# Substitutions in a nanobody against an ArsR/SmtB family transcription factor

The target was an ArsR/SmtB family transcription factor from Spirosoma sp. KNUC1025.

Target sequence: MTDLTIDRVAEVLEAMAHPMRVRILATLAGKHHMTLGTLEQQLEISFPVLSSHLAQLKDQNILTSEYQGNEVCYSLADASLQKVASLLRAKYC

Starting nanobody, numbered sequentially along the chain: EVQLVESGGGVVQPGGSLRLSCVASRITFPILVWAWYRQTPGNQRDWLATINSKGEAGYADSVKGRFTVSRDNAKNTVYLQMNSLRPEDTALYYCRDLATDYWGQGTLVTVSS

Here is the predicted structure of the unmutated complex.
Amino acid sequence: MTDLTIDRVAEVLEAMAHPMRVRILATLAGKHHMTLGTLEQQLEISFPVLSSHLAQLKDQNILTSEYQGNEVCYSLADASLQKVASLLRAKYC
Amino acid sequence: EVQLVESGGGVVQPGGSLRLSCVASRITFPILVWAWYRQTPGNQRDWLATINSKGEAGYADSVKGRFTVSRDNAKNTVYLQMNSLRPEDTALYYCRDLATDYWGQGTLVTVSS
Repeated sequence: MTDLTIDRVAEVLEAMAHPMRVRILATLAGKHHMTLGTLEQQLEISFPVLSSHLAQLKDQNILTSEYQGNEVCYSLADASLQKVASLLRAKYC
Repeated sequence: EVQLVESGGGVVQPGGSLRLSCVASRITFPILVWAWYRQTPGNQRDWLATINSKGEAGYADSVKGRFTVSRDNAKNTVYLQMNSLRPEDTALYYCRDLATDYWGQGTLVTVSS
């Protein structure tokens, strides 16, 4: 691996390294997407607390979001991130 | 094409206040989740605040208690009220539609004595 690739991997891991962000990843693992409201309900967390974690994950391209009707939906950004999230959930959750 | 335009930046002394605005135009759908970010030279953009369509807001620890986000849906506008400003708040401030990748062009805030 190159030094740039190592640095990028470290950035992604650092963005994941928080209990709430791990819970978000595990909740999205194996799912096509979830609305913001469903995430709040499943995580039992209000928007003010959740929003910082969603923003951090989105800023590192770990999550994507899109409109679906009048709602915002979140998903893991690609199949590789889905595999990582699923492995973490299966191994440790 | 969607446009987000920030305004209200300027030069202010420490302890001062500024109110930033961001207006969305050429939209076909209201912005559901607004966010404010800031960026210093050589660094990534830092998240500051988010507000959803119900008016519920979240804040970064660095600005909690000093900054307040609000929105006016009739005007397609989000605001950032910045109080008790410090030199470390000097940055380019961006608004964003958090549900998409649309960004404003930024408004500069300089806090210096």

Every structure and binding outcome described here came from computation rather than experiment.

## Thr50 to His

Thr50, in the nanobody's CDR2, lay against target Phe47 and Ser51. With histidine in its place, the mutant was predicted to bind far more weakly than the starting sequence, which remained the working design. No reliable binding mode emerged, so there were no new contacts to inspect. The imidazole ring may have been too large for the space threonine occupied.

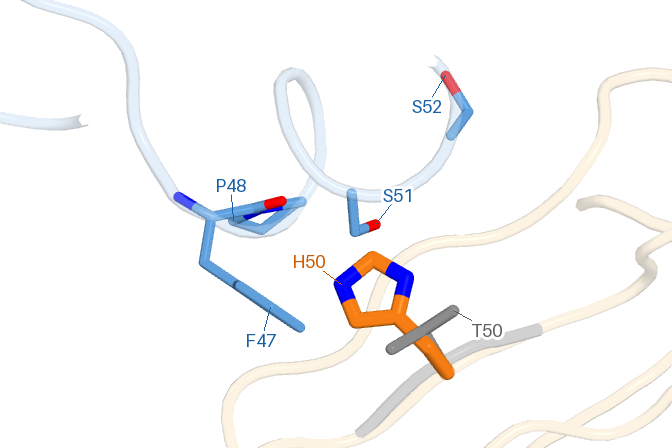
Thr50 to His, overlaid on the earlier pose, with the old side chain gray, the new one orange, and target Phe47, Pro48, Ser51 and Ser52 blue. These views use one predicted model apiece and draw its polar contacts as dashes; a bond that most other predictions lack is treated as absent in the text.

## Ile31 to Ser and Ala99 to Asp

Ile31 in CDR1 only grazed target Tyr67, while Ala99 in CDR3 rested on target Tyr67 and Val72 and made a backbone hydrogen bond to Ser65. The calculation strongly disfavored changing them to serine and aspartate, and both substitutions were dropped. The nanobody could not be placed with confidence. Burying a carboxylate against a hydrophobic patch was a plausible cost, although the serine may have contributed.

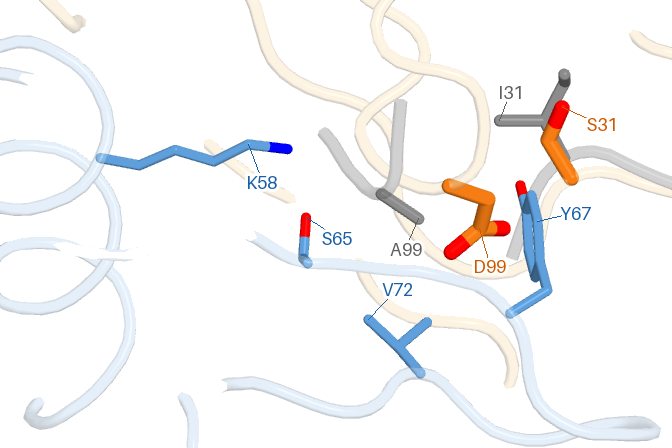
Ala99 to Asp and Ile31 to Ser, overlaid on the earlier pose, with target Lys58, Ser65, Tyr67 and Val72.

## Ala99 to Val

The same binder alanine, beside target Ser65, Tyr67 and Val72, was next changed to valine alone. Predicted affinity rose, and this mutant became the working design.

Val99 kept the backbone hydrogen bond and extended its packing to target Ser65 and Glu66. Its branched, nonpolar side chain probably covered the target's strand more fully than a methyl group could. Nearby, binder Asp101 gained a salt bridge to target Lys58, while binder Leu98 lost its backbone hydrogen bond to target Ser65.

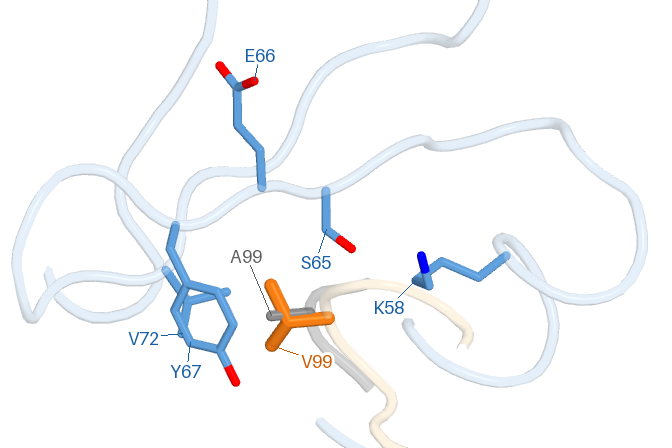
Ala99 to Val, with target Lys58, Ser65, Glu66, Tyr67 and Val72.

## Leu32 to Gln and Asn52 to Arg

Leu32 in CDR1 touched target Tyr67, Asn70 and Val72, with a backbone hydrogen bond to the tyrosine, and Asn52 in CDR2 leaned on target Phe47. Glutamine and arginine at these positions were together predicted to improve binding, and both were carried forward.

Arg52 still met target Phe47, but also reached Leu36 and formed a salt bridge with Glu40. Gln32 preserved the leucine's contacts apart from the packing against target Asn70. Elsewhere, binder Phe29 settled against target Tyr67, binder Asp97 lost its hydrogen bond to that tyrosine, and binder Leu98 recovered its bond to target Ser65. The new charge pair seemed the likeliest benefit, but neither substitution was tested alone.

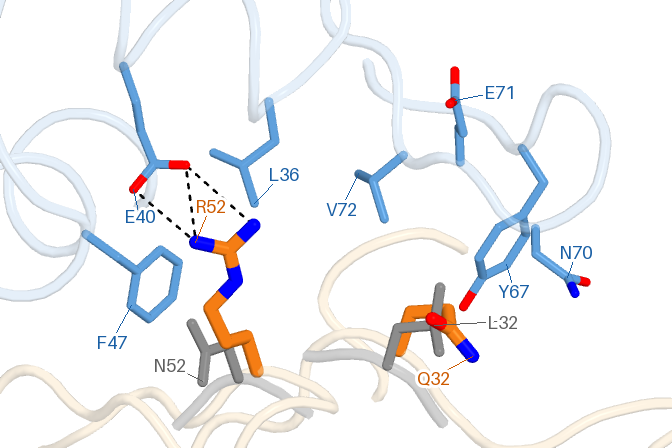
Leu32 to Gln and Asn52 to Arg, with target Leu36, Glu40, Phe47, Tyr67, Asn70 and Val72.

## Gly58 to Ala and Thr100 to Val

Binder Gly58, in CDR2, lay just within reach of target Pro48 and Ser51, and Thr100 in CDR3 contacted target Tyr67. When they became alanine and valine, predicted affinity fell, so the working design stood.

Ala58 pressed against target Pro48, Val100 stayed on the tyrosine, and binder Thr50 lost its packing against target Ser51. The added methyl at position 58 may have nudged CDR2 off the target helix, though losing the threonine hydroxyl could also have mattered.

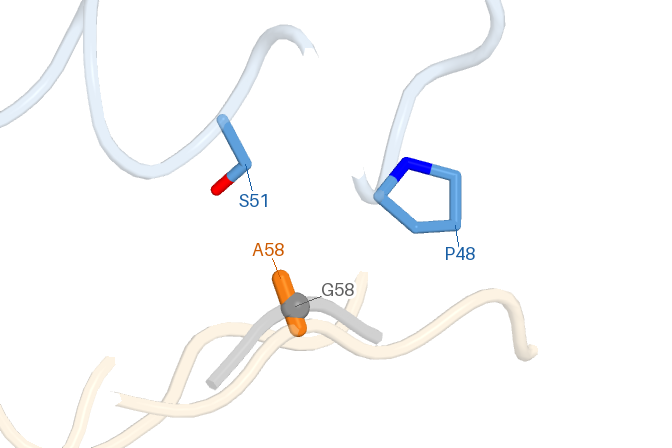
Gly58 to Ala, with target Pro48 and Ser51.

## Asp101 to Tyr

Asp101 in CDR3 formed a salt bridge with target Lys58. Tyrosine here was predicted to impair binding severely and was not kept. The ring packed against the lysine, and binder Asp97 regained its hydrogen bond to target Tyr67, but apparently neither made up for the missing charge pair. The carboxylate may have been especially useful because binder Arg96 also lay near that lysine, bringing positive charges together.

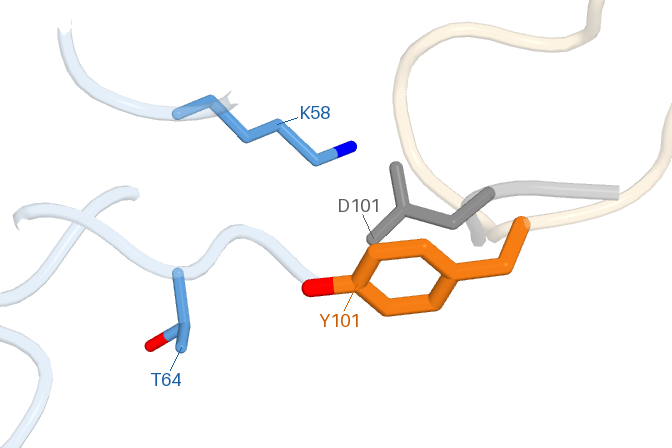
Asp101 to Tyr, with target Lys58 and Thr64.

## Phe29 to Tyr and Val33 to Ala

Both substitutions fell in CDR1, where Phe29 rested on target Tyr67 and Val33 brushed target Phe47 and Val72. The mutant was predicted to bind much more weakly and was set aside. Its position on the target was too uncertain for contacts to explain the result. Alanine might have left a hollow by the hydrophobic target residues, or the new tyrosine hydroxyl might have fitted poorly.

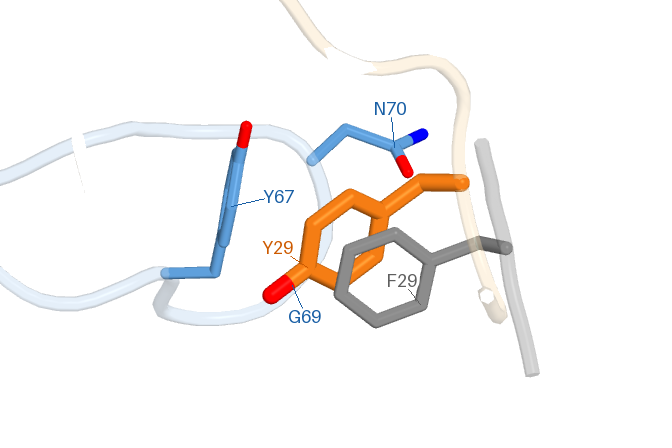
Phe29 to Tyr, with target Tyr67, Gly69 and Asn70.

## Leu98 to Phe

Leu98 in CDR3 lay against target Lys58 and made backbone hydrogen bonds to that lysine and to target Ser65. The calculation favored phenylalanine, which joined the working design.

Phe98 retained those interactions and also reached Leu54 and Ala55 on the target helix, while framework Trp47 picked up a contact with target Ser51. The larger ring probably buried more nonpolar surface without disturbing the loop's backbone bonds.

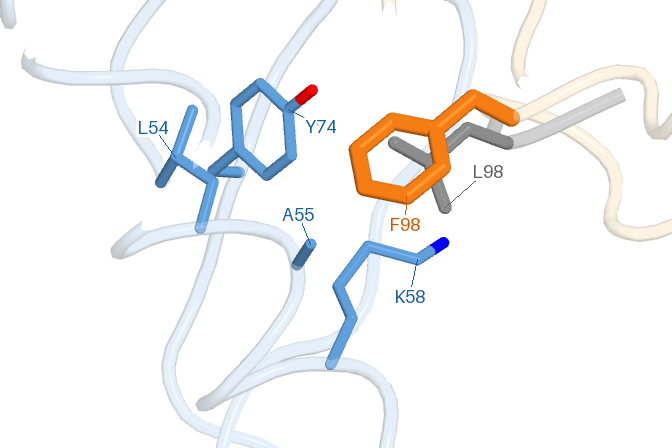
Leu98 to Phe, with target Leu54, Ala55, Lys58 and Tyr74.

## Asp101 to Asn

Binder Asp101, the salt-bridge partner of target Lys58, was changed to asparagine, which has nearly the same shape but no charge. Predicted affinity fell, and the aspartate stayed. Asn101 made no persistent contact with the target, and binder Phe98 lost its backbone hydrogen bond to target Ser65. Taken with the tyrosine mutant, this suggested that the negative charge itself mattered here.

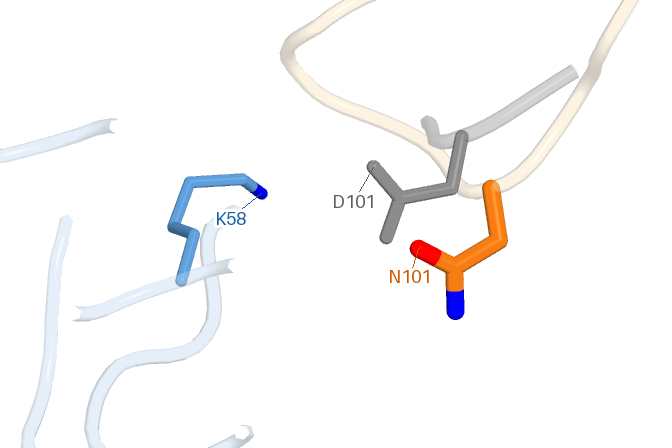
Asp101 to Asn, with target Lys58.

## Phe98 to Leu and Thr100 to Trp

This mutant returned binder Phe98, which covered target Leu54, Ala55 and Lys58, to leucine, and put tryptophan in place of binder Thr100 beside target Tyr67. It was heavily disfavored by the calculation and went no further. No trustworthy complex was obtained. The reversion presumably gave up the earlier gain, and the bulky indole may also have crowded CDR3 against the target strand.

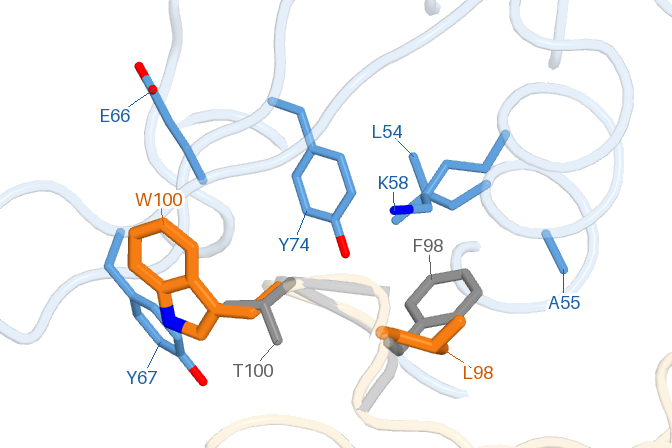
Phe98 to Leu and Thr100 to Trp, overlaid on the earlier pose, with target Leu54, Ala55, Lys58, Glu66, Tyr67 and Tyr74.

## Phe29 to Arg and Arg96 to Ser

Binder Phe29 touched target Tyr67, while Arg96 in CDR3 formed a salt bridge with target Asp59 despite lying near target Lys58. With arginine at 29 and serine at 96, the nanobody was predicted to bind more weakly, and the pair was not adopted.

Arg29 stayed on the tyrosine and added a hydrogen bond to the backbone of target Gly69. Ser96, however, had no lasting target contact, and framework Tyr37 lost both its hydrogen bond and its packing with target Asp59. Target Ser51 gained a hydrogen bond from binder Thr50 but lost contact with binder Trp47. Releasing target Asp59 probably cost more than was gained by easing the repulsion with the lysine.

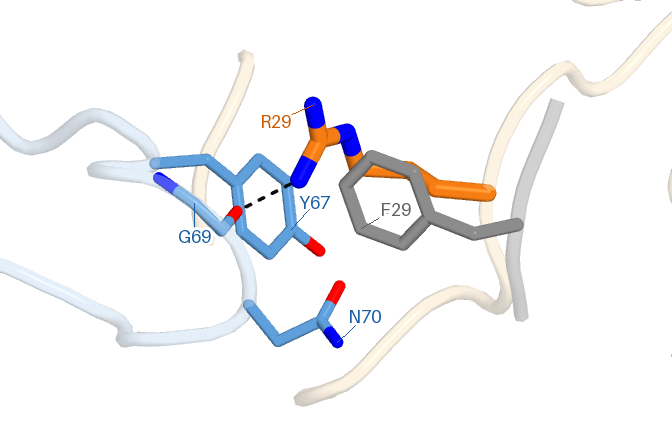
Phe29 to Arg, with target Tyr67, Gly69 and Asn70.

## Val99 to Ile and Asp101 to Tyr

In CDR3, Val99 lay across target Ser65, Glu66, Tyr67 and Val72, and Asp101 paired with target Lys58. Substituting isoleucine and tyrosine sent predicted affinity sharply down, leaving the working design unchanged.

Ile99 reproduced the valine's contacts. Tyr101 rested on the lysine and hydrogen-bonded to the backbone of target Leu63, while binder Phe98 lost its bond to target Ser65, among other shifts. Because Tyr101 alone had already been strongly disfavored, the lost salt bridge was the likely cause, and little could be concluded about isoleucine.

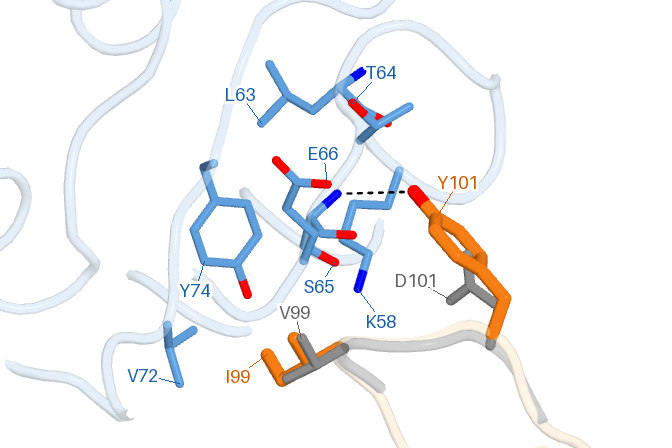
Val99 to Ile and Asp101 to Tyr, with target Lys58, Leu63, Ser65, Glu66 and Val72.

## Gly58 to Met

Binder Gly58, which skimmed target Pro48 and Ser51, was now replaced by methionine alone. The substitution was predicted to impair binding greatly, so glycine was retained.

Met58 contacted target Pro48 and Ser52, and binder Trp47 came away from target Ser51. The alanine-containing mutant had also been disfavored, which suggested either little room for a side chain opposite this helix or a backbone conformation that suited glycine.

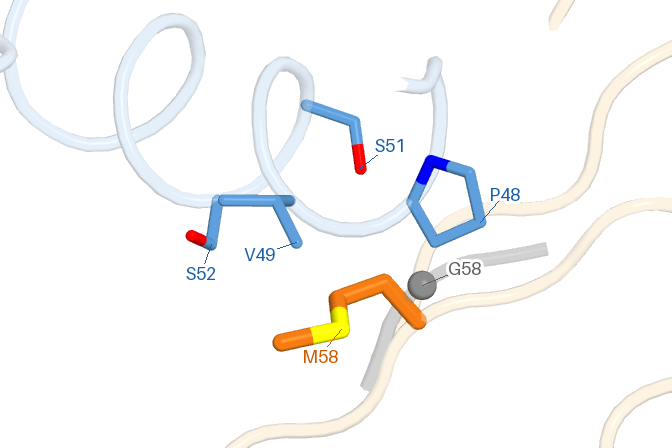
Gly58 to Met, with target Pro48, Val49, Ser51 and Ser52.

## Ile51 to Leu and Phe98 to Met

Ile51 in CDR2 made only glancing contact with target Phe47, whereas binder Phe98 sat against target Leu54, Ala55 and Lys58. Leucine and methionine in their places left predicted affinity about the same, and the working design was kept as it was.

Leu51 had no consistent target contact. Met98 kept the backbone hydrogen bonds and the packing with target Ala55 and Lys58, but not Leu54. Methionine therefore seemed a reasonable stand-in for the ring, perhaps because both reached target Ala55, which the original leucine had not.

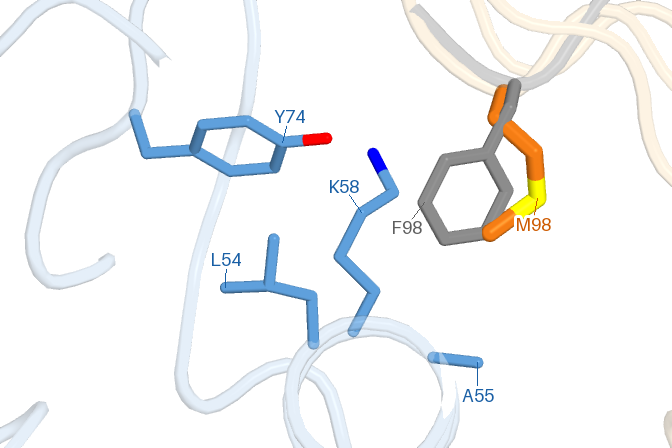
Phe98 to Met, with target Leu54, Ala55, Lys58 and Tyr74.

## Glu56 to His

Glu56 in CDR2 lay along target Phe47 and Pro48, close to the like-charged target Glu40. The histidine mutant was predicted to bind more weakly and was discarded.

His56 removed the apparent repulsion and still touched target Phe47, but no longer met Pro48. That packing may have outweighed the electrostatic penalty. The glutamate might also have helped to position binder Arg52, although the target contacts could not establish this.

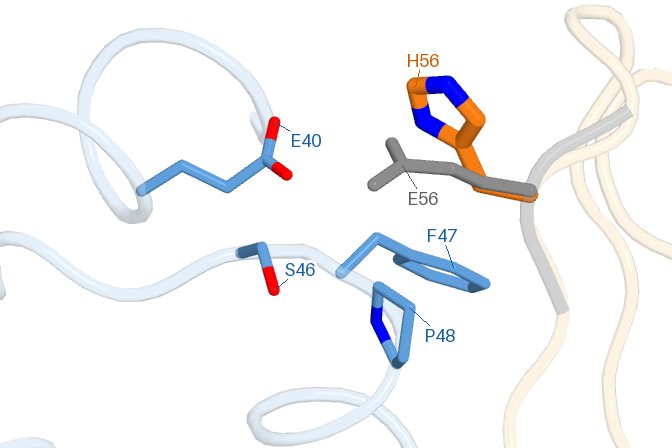
Glu56 to His, with target Glu40, Ser46, Phe47 and Pro48.

## Phe29 to Arg and Val33 to Ile

In CDR1, Phe29 leaned on target Tyr67, and Val33 scarcely reached target Phe47 and Val72. With arginine and isoleucine there, the mutant was predicted to bind more tightly and became the working design.

Arg29 again kept the tyrosine contact and hydrogen-bonded to the backbone of target Gly69, this time with binder Arg96 still in place. Ile33, larger by a methylene, now packed against both target Phe47 and Val72. Either substitution could have supplied the gain. Binder Trp47 lost its contact with target Ser51 here too, so that loss was unlikely to explain the earlier setbacks on its own.

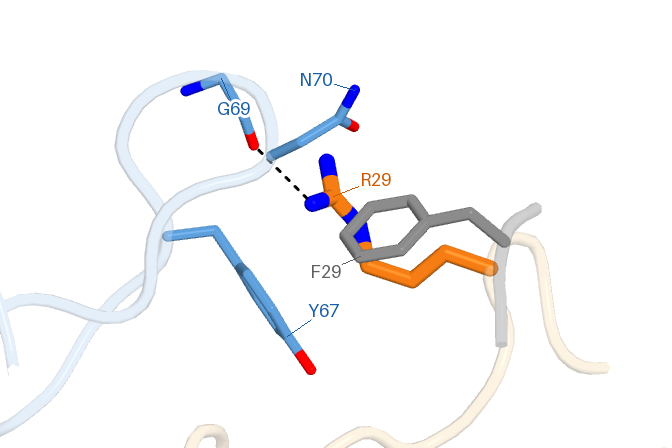
Phe29 to Arg, with target Tyr67, Gly69 and Asn70.

## The resulting design

The best design carried Phe29 to Arg, Leu32 to Gln, Val33 to Ile, Asn52 to Arg, Leu98 to Phe and Ala99 to Val. It was predicted to bind far more tightly than the starting nanobody, and its interface was modelled with confidence.

Final sequence: EVQLVESGGGVVQPGGSLRLSCVASRITRPIQIWAWYRQTPGNQRDWLATIRSKGEAGYADSVKGRFTVSRDNAKNTVYLQMNSLRPEDTALYYCRDFVTDYWGQGTLVTVSS

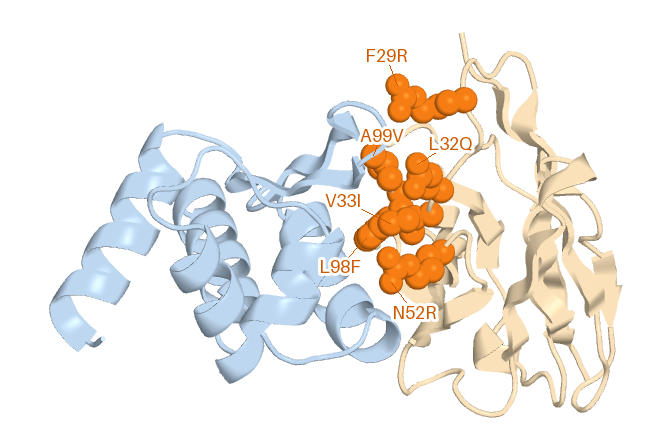
The whole final complex, with the target pale blue, the nanobody pale orange, and side chains that differ from the start as orange spheres.

## What this target wants from a binder

The predictions favored a CDR3 held by backbone hydrogen bonds to target Lys58 and Ser65, with well-fitted nonpolar side chains. Binder position 98 suited phenylalanine, or probably methionine, against the target helix, and position 99 suited valine against the strand. Charge pairs lay alongside, with binder Asp101 facing target Lys58, and binder Arg96 joining framework Tyr37 at target Asp59.

In CDR1, the favored combination was Arg29, Gln32 and Ile33, which packed against target Tyr67, Val72 and Phe47 and offered hydrogen bonds to the target backbone at Gly69 and Asn70. In CDR2, it was Arg52 reaching target Glu40, with Thr50 and Glu56 retained around target Phe47. The gains in both loops came from paired substitutions, so individual contributions remained uncertain.

The predictions argued against removing the charge at binder position 101, placing histidine at 50 or 56, or enlarging binder Gly58. Less directly, paired substitutions warned against aspartate at 99, tryptophan at 100, and shortening the side chains at 33 or 96. Added bulk tended to be favored where it reached nearby nonpolar surface while leaving the salt bridges intact.